# Binder changes on a DinB-like domain protein

The chemical problem at this site was a mixed surface. The target, a DinB-like domain-containing protein from Bacteria, offered greasy side chains such as Ile121, Leu124, Ile132 and Val141. Charged ones lay close by, including Arg19, Glu142 and Arg152. A binder had to cover the first group without leaving the second poorly matched. The structures were predicted, and the binding changes came from a computational model judging those predicted interfaces; nothing was measured.

Target sequence: MTNPYLIPALEASPQTIERIVMAIDPSDWDRVTDEDRFSFREAVAHMADWEPIMRGRIELALREPGATITPLDEEARAVEMNYAESDPVEEAQKFSDERRITVDLVKSIEDFTVGVNHPQIGELTVGDLCMILVGHDSYHVEHFSQYLVDSRTDERG

The starting binder was an 84-residue minibinder. Its helix 1 and helix 2 made most of the modelled contacts, helped by helix 5 and the C-terminal tail. Each mutant below was built on the parent sequence, meaning the best design so far.

Starting binder: GESIFEKFFQFAVFRSYKIFKRLDDEDKELLEDLVKYSFLNFDEEEFADFFDFDDDDDDDFANFFDNDDFSDLADFFFDFDRRR

## Asp24Tyr

Looked at Asp24Tyr, a single change in the loop after helix 1. Predicted call: reduces binding, by a large margin. The parent sequence was kept. Binder Asp24 had formed a salt bridge with target Arg152. Tyrosine has no negative charge to offer that arginine, which probably accounts for much of the loss. The mutant's own placement was too uncertain to read new contacts.

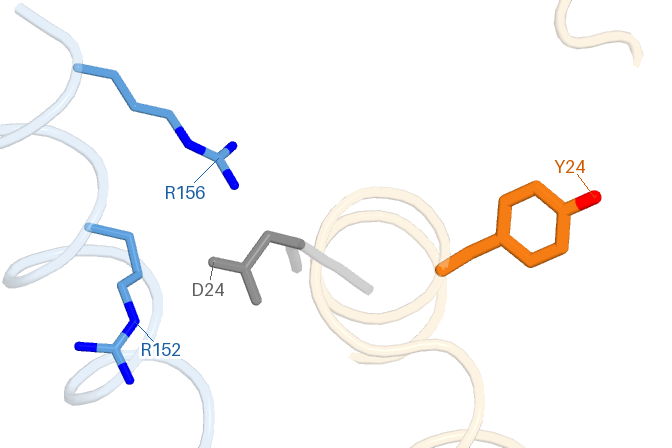
Close-up of Asp24Tyr laid onto the earlier design's pose, with target Arg152 and Arg156; old side chain gray, new one orange, target residues blue. In every panel, a dashed line is a polar contact in that particular model; some don't hold up in repeat predictions, and the text doesn't count them.

## Phe5Thr + Val13Asp + Leu30Ile

Here Phe5Thr + Val13Asp (both helix 1) + Leu30Ile (helix 2) was predicted to lower binding greatly, so the parent sequence stood. Phe5 had covered target Ile121, Leu124 and Ile132, Leu30 had rested against Arg19, and Val13 had only grazed Ser138. Threonine is smaller and more polar than phenylalanine, a likely handicap beside three greasy residues. With no reliable placement for the mutant, the three changes could not be separated.

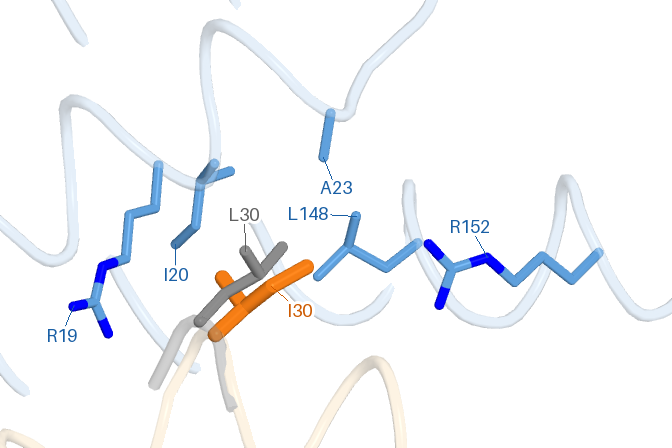
Close-up of Leu30Ile, with target Arg19, Ile20, Ala23, Leu148 and Arg152.

## Phe5Met + Ser38Val + Arg84Lys

Following Phe5Met (helix 1) + Ser38Val (helix 2) + Arg84Lys (C-terminal tail), this binder was predicted to bind the target much more weakly. The parent sequence was unchanged. Phe5 had the same three greasy neighbors as before, Ser38 lightly touched Ala9, Val134 and Ser138, and Arg84 paired with target Glu42. Methionine is nonpolar and lysine keeps the positive charge, so simple chemistry gave no clear culprit. The modelled pose was too unsure to help.

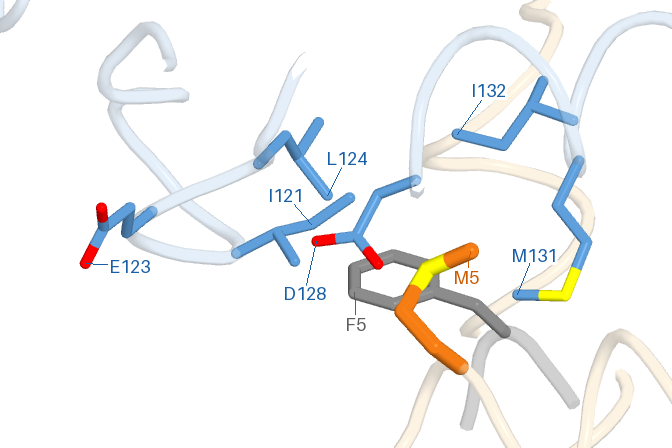
Close-up of Phe5Met, with target Ile121, Glu123, Leu124, Asp128, Met131 and Ile132.

## Arg82Lys

The Arg82Lys variant, changed in the C-terminal tail, was predicted to bind the target about as well as the parent sequence, which was retained. Arg82 had lain against target Glu75; Lys82 made only a slight contact with Asp36 instead. Both side chains are positive and both partners negative, so the preserved charge may be why little changed.

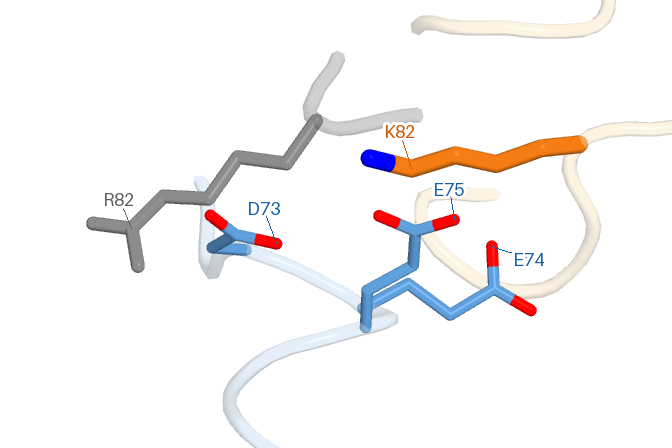
Close-up of Arg82Lys, the old binder laid onto the new pose, with target Asp73, Glu74 and Glu75.

## Phe9Tyr + Ile19Lys + Asp27Trp

The model said Phe9Tyr + Ile19Lys (both helix 1) + Asp27Trp (helix 2) severely weakened the interface with the target. The parent sequence stayed. Phe9 had covered Met131, and Ile19 had sat among Glu142, Ser145, Gln146 and Val149. Asp27 had touched Leu148 and formed a salt bridge with Arg152. Tryptophan cannot replace that charge pairing, a plausible part of the loss, but the new pose was unreliable and the blame remained shared.

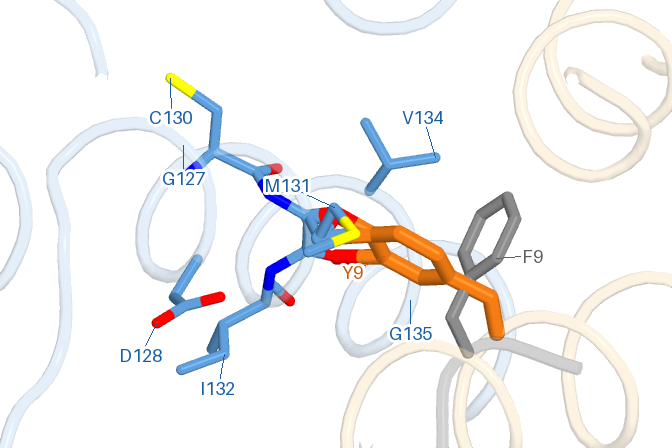
Close-up of Phe9Tyr, with target Gly127, Asp128, Cys130, Met131, Ile132, Val134 and Gly135.

## Ile19Met + Phe76Ile + Asp79Gly

Ile19Met (helix 1) + Phe76Ile (helix 5) + Asp79Gly (tail) vs. the parent sequence: predicted stronger, by a plain margin. This mutant became the new parent sequence. Met19 kept Glu142, Ser145 and Gln146 but gave up Val149. Ile76 held on to Ile121 and added Gln120. Gly79, like Asp79, made only passing contact, now with Phe38 and Glu74. Nearby, the binder's Phe78 gained target Met54. Both new side chains at 19 and 76 stayed nonpolar, which suits the greasy part of their surroundings, but the gain belonged to the set.

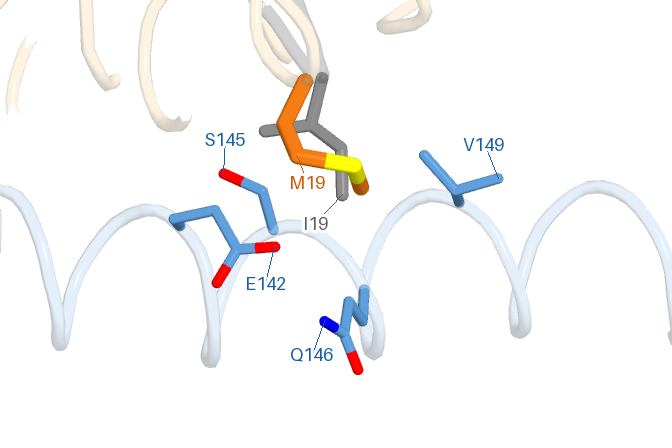
Close-up of Ile19Met, with target Glu142, Ser145, Gln146 and Val149.

## Arg22Gln + Leu30Phe + Leu40Phe

Looked at Arg22Gln (helix 1) + Leu30Phe + Leu40Phe (both helix 2). Predicted call: reduces binding, plainly. The parent sequence was kept. Gln22 had a weaker hold on target Val149 than Arg22 did. Phe30 kept Arg19, added Ile20 and Leu148, and its backbone hydrogen-bonded to Thr16. Phe40 kept Tyr5 and gained a backbone hydrogen bond to Asn3. The contacts mostly grew, so they do not explain the result.

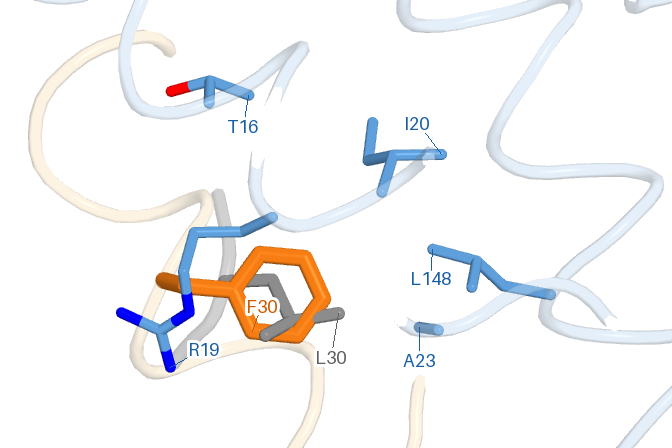
Close-up of Leu30Phe, with target Thr16, Arg19, Ile20, Ala23 and Leu148.

## Ser16Asp

Here Ser16Asp, a single change in helix 1, was predicted to lower binding by a wide margin, and the parent sequence stood. Ser16 had nestled against target Ser138 and Glu142. Aspartate brought a negative charge toward the already negative Glu142, so repulsion is a reasonable inference. No trustworthy pose was available to confirm it.

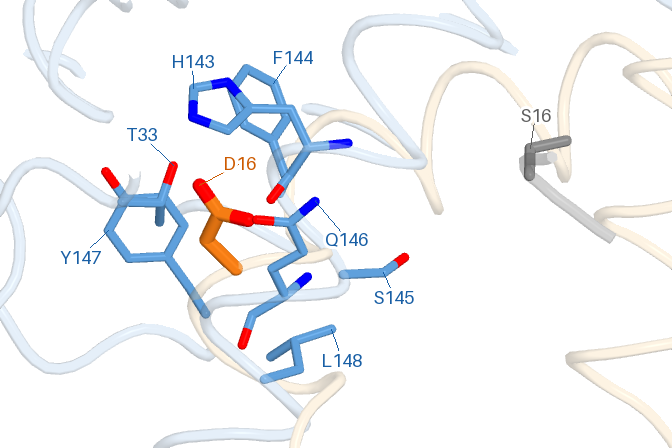
Close-up of Ser16Asp laid onto the earlier design's pose, with target Thr33, His143, Phe144, Ser145, Gln146, Tyr147 and Leu148.

## Asp27Gln + Leu30Lys + Asp33Glu

Following Asp27Gln + Leu30Lys + Asp33Glu, all in helix 2, this binder was predicted to bind the target far more weakly. The parent sequence was unchanged. Asp27 had paired with Arg152, Leu30 had covered Arg19, and Asp33 had lightly touched Ala12 and Arg19. Glutamine lacks the charge for Arg152, while lysine put a positive charge near Arg19; either could have hurt. The uncertain pose left their shares unresolved.

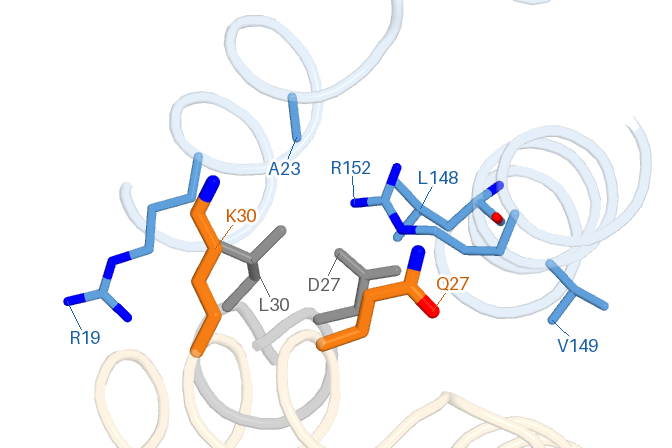
Close-up of Asp27Gln and Leu30Lys laid onto the earlier design's pose, with target Arg19, Ala23, Leu148, Val149 and Arg152.

## Val13Leu + Asp27Glu + Leu31Phe

The Val13Leu (helix 1) + Asp27Glu + Leu31Phe (both helix 2) variant was predicted to bind the target less avidly than the parent sequence, by a plain margin, and was not carried forward. Leu13 still only brushed Ser138. Glu27 kept both Leu148 and the salt bridge with Arg152. Phe31 kept Ile20 and Val141 and added Ser145 and Leu148. Elsewhere, binder Ala12 lost Tyr139, Arg22 lost Val149 and Leu23 lost Leu148. The larger side chains may have displaced these neighbors, though no single change could be blamed.

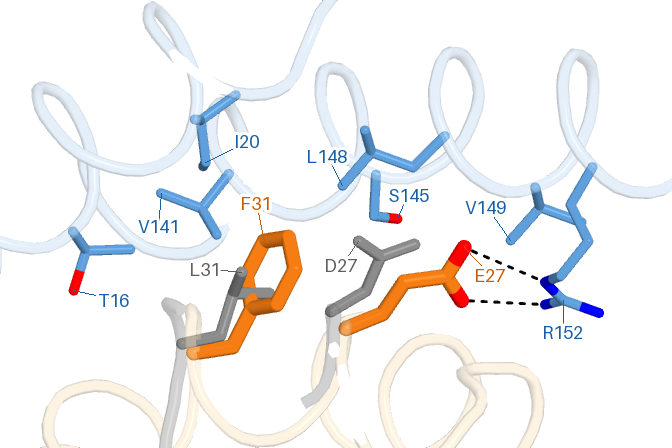
Close-up of Leu31Phe and Asp27Glu, with target Thr16, Ile20, Val141, Ser145, Leu148, Val149 and Arg152.

## Phe80Asp

The model said Phe80Asp, a single change in the tail, left the interface with the target about as strong as before. The parent sequence was retained. Phe80 had lain on target His136 and Tyr139; Asp80 rested on Phe38 instead. Losing a large aromatic ring cost little in the prediction, which suggests that this position contributed little to binding.

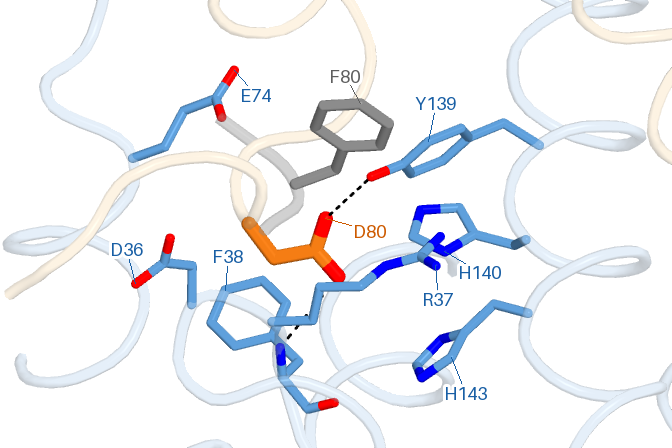
Close-up of Phe80Asp, with target Asp36, Arg37, Phe38, Glu74, Tyr139, His140 and His143.

## Phe5Pro

Phe5Pro, a single change near the start of helix 1, vs. the parent sequence: predicted stronger, by a plain margin. It became the new parent sequence. Phe5 had touched target Ile121, Leu124, Asp128 and Ile132; Pro5 kept all but Ile121. Around it, binder Phe8 gained Ile132, and the backbones of Ile76 and Phe77 gained hydrogen bonds to His118 and Arg57. The smaller side chain may have let these neighbors settle closer, but that is only an inference.

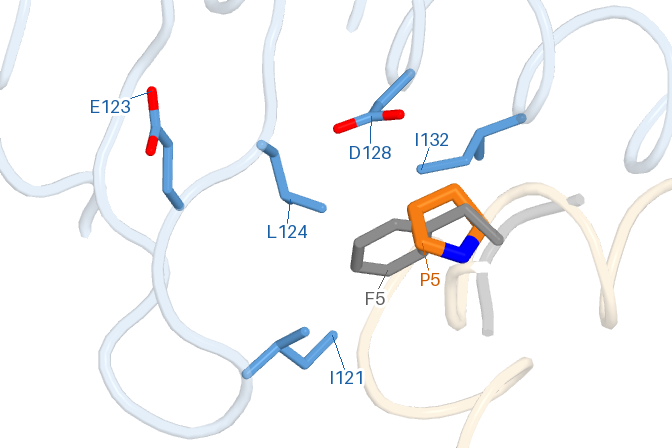
Close-up of Phe5Pro, with target Ile121, Glu123, Leu124, Asp128 and Ile132.

## Phe8Leu + Ala12Ile + Phe80Pro

Looked at Phe8Leu + Ala12Ile (both helix 1) + Phe80Pro (tail). Predicted call: reduces binding, heavily. The parent sequence was kept. Phe8 had covered target Ile132, Gly135 and His136, whereas Leu8 held none of them steadily. Ile12 kept Gly135 and Tyr139 and added Ser138. Pro80 lost His136 and Tyr139, leaving faint contact with Glu74 and Glu75. The smaller, non-aromatic Leu8 probably left a gap, though the changes were not tested apart.

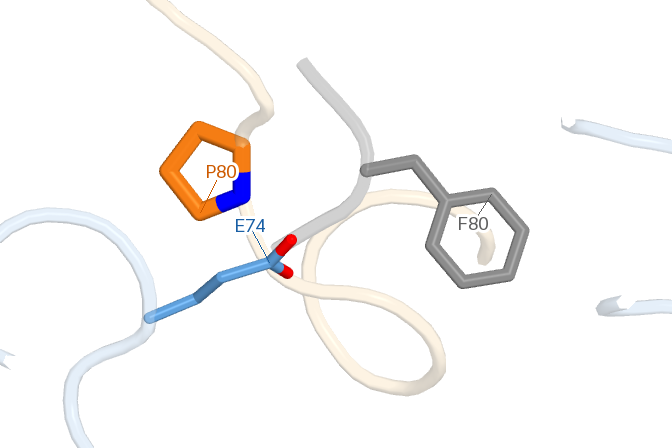
Close-up of Phe80Pro, the old binder laid onto the new pose, with target Glu74.

## Phe8Thr + Tyr37Ile + Phe80Thr

Here Phe8Thr (helix 1) + Tyr37Ile (helix 2) + Phe80Thr (tail) was predicted to lower binding drastically, and the parent sequence stood. Thr8 lost the contacts Phe8 had made with Ile132, Gly135 and His136, and Thr80 lost His136 and Tyr139. Ile37 still covered Tyr5, Pro8 and Ala9. Binder Phe9 also moved off Met131 and Val134 onto Ile132. Threonine's small, partly polar side chain was probably a poor stand-in for Phe8, but the evidence is for the set.

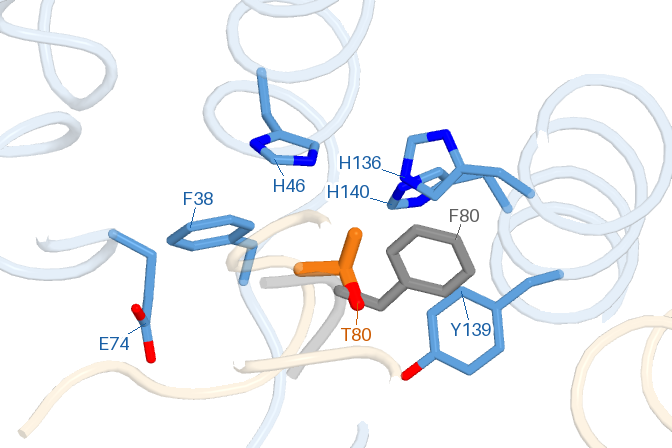
Close-up of Phe80Thr, with target Phe38, His46, Glu74, His136, Tyr139 and His140.

## Arg15Phe + Leu31Arg + Arg82Lys

Following Arg15Phe (helix 1) + Leu31Arg (helix 2) + Arg82Lys (tail), this binder was predicted to bind the target much more weakly. The parent sequence was unchanged. Arg15 had formed a salt bridge with Glu142, despite lying near the like-charged Arg37. Leu31 had covered Ile20 and Val141, and Arg82 had barely reached Asp36 and Arg37. Phenylalanine cannot pair with Glu142, and arginine puts charge among greasy residues. Both are plausible causes, but the unreliable pose could not separate them.

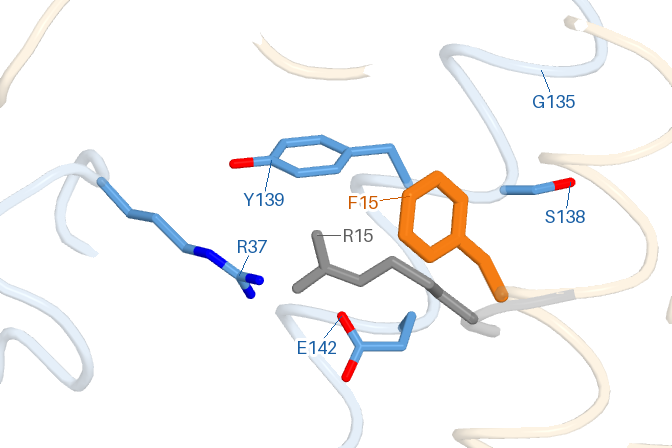
Close-up of Arg15Phe, with target Arg37, Gly135, Ser138, Tyr139 and Glu142.

## Ser16Leu + Asn41Leu + Phe80Asp

The Ser16Leu (helix 1) + Asn41Leu (helix 2) + Phe80Asp (tail) variant was predicted to bind the target more avidly than the parent sequence, by a plain margin, and replaced it. Leu16 kept Ser138 and Glu142 and added Val141. Asn41's side chain had hydrogen-bonded to the backbones of Tyr5 and Leu6. Leu41 gave those up but added Met131 and Val134, and its backbone kept its bond to Asn3. Asp80 made no lasting contact. Added greasy contact probably helped, with the credit shared.

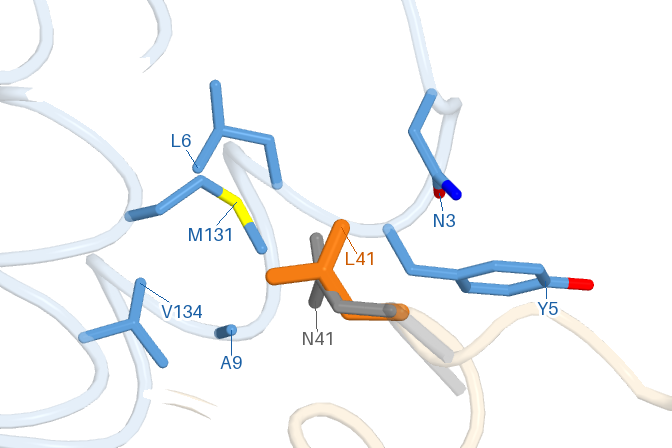
Close-up of Asn41Leu, with target Asn3, Tyr5, Leu6, Ala9, Met131 and Val134.

## Leu16Tyr

The model said Leu16Tyr, a single change in helix 1, greatly weakened the interface with the target. The parent sequence stayed. Tyr16 touched the same Ser138, Val141 and Glu142 as Leu16, and the backbone of binder Leu30 even gained a hydrogen bond to Arg19. The contacts therefore do not explain the loss. Tyrosine's greater bulk is one possible reason.

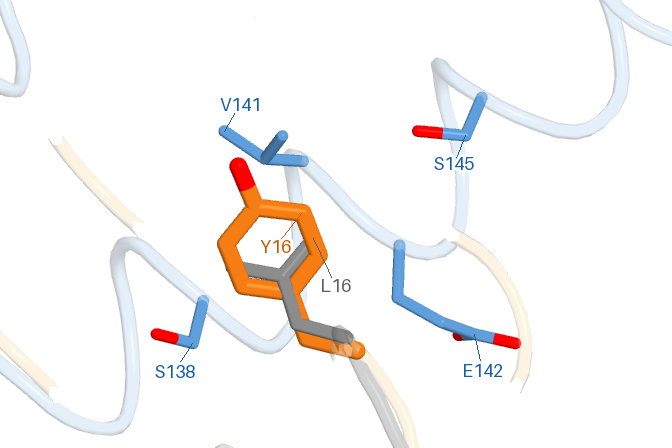
Close-up of Leu16Tyr, with target Ser138, Val141, Glu142 and Ser145.

## The best sequence

The best design was the Ser16Leu + Asn41Leu + Phe80Asp mutant, which also carried Ile19Met, Phe76Ile, Asp79Gly and Phe5Pro. It was predicted to bind far better than the starting binder.

Best binder: GESIPEKFFQFAVFRLYKMFKRLDDEDKELLEDLVKYSFLLFDEEEFADFFDFDDDDDDDFANFFDNDDFSDLADIFFGDDRRR

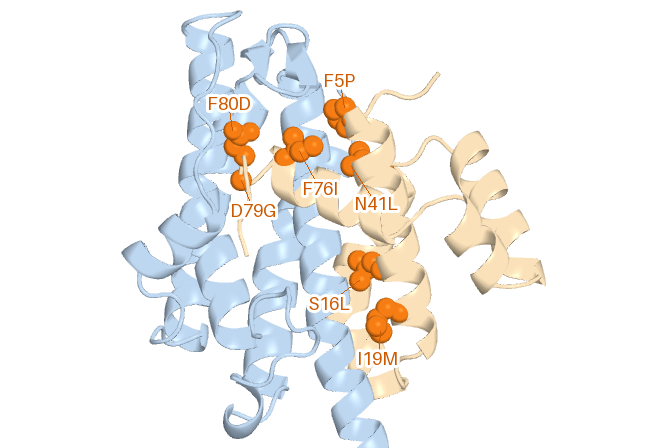
The whole final complex, target pale blue and binder pale orange, with side chains that differ from the start as orange spheres.

## What this target wants from a binder

The predictions favor nonpolar side chains where the binder meets the target's greasy patches. Leu31 and Leu34 cover Val141, Leu41 reaches Met131 and Val134, and Phe8 and Phe77 cover Ile132. Phe8 looks worth keeping aromatic, since both replacements lost its contacts, though each came with other changes. Position 5 favored proline, the only replacement there tested alone.

They also favor matching charge at the rim: Asp24 and Asp27 with Arg152, Asp33 with Arg19, and Arg15 with Glu142. Losing Asp24 was costly by itself. At 27, the mutants that lost the charge fell furthest, but always in company.

Position 16 is demanding. Leucine came in with a winning set, while aspartate and tyrosine, each tested alone, were strongly disfavored. The tail is more forgiving: Arg82Lys and Phe80Asp each changed little alone. What to avoid, on these predictions, is negative charge beside Glu142, the loss of acids facing Arg152, and the assumption that more contacts mean a stronger binder.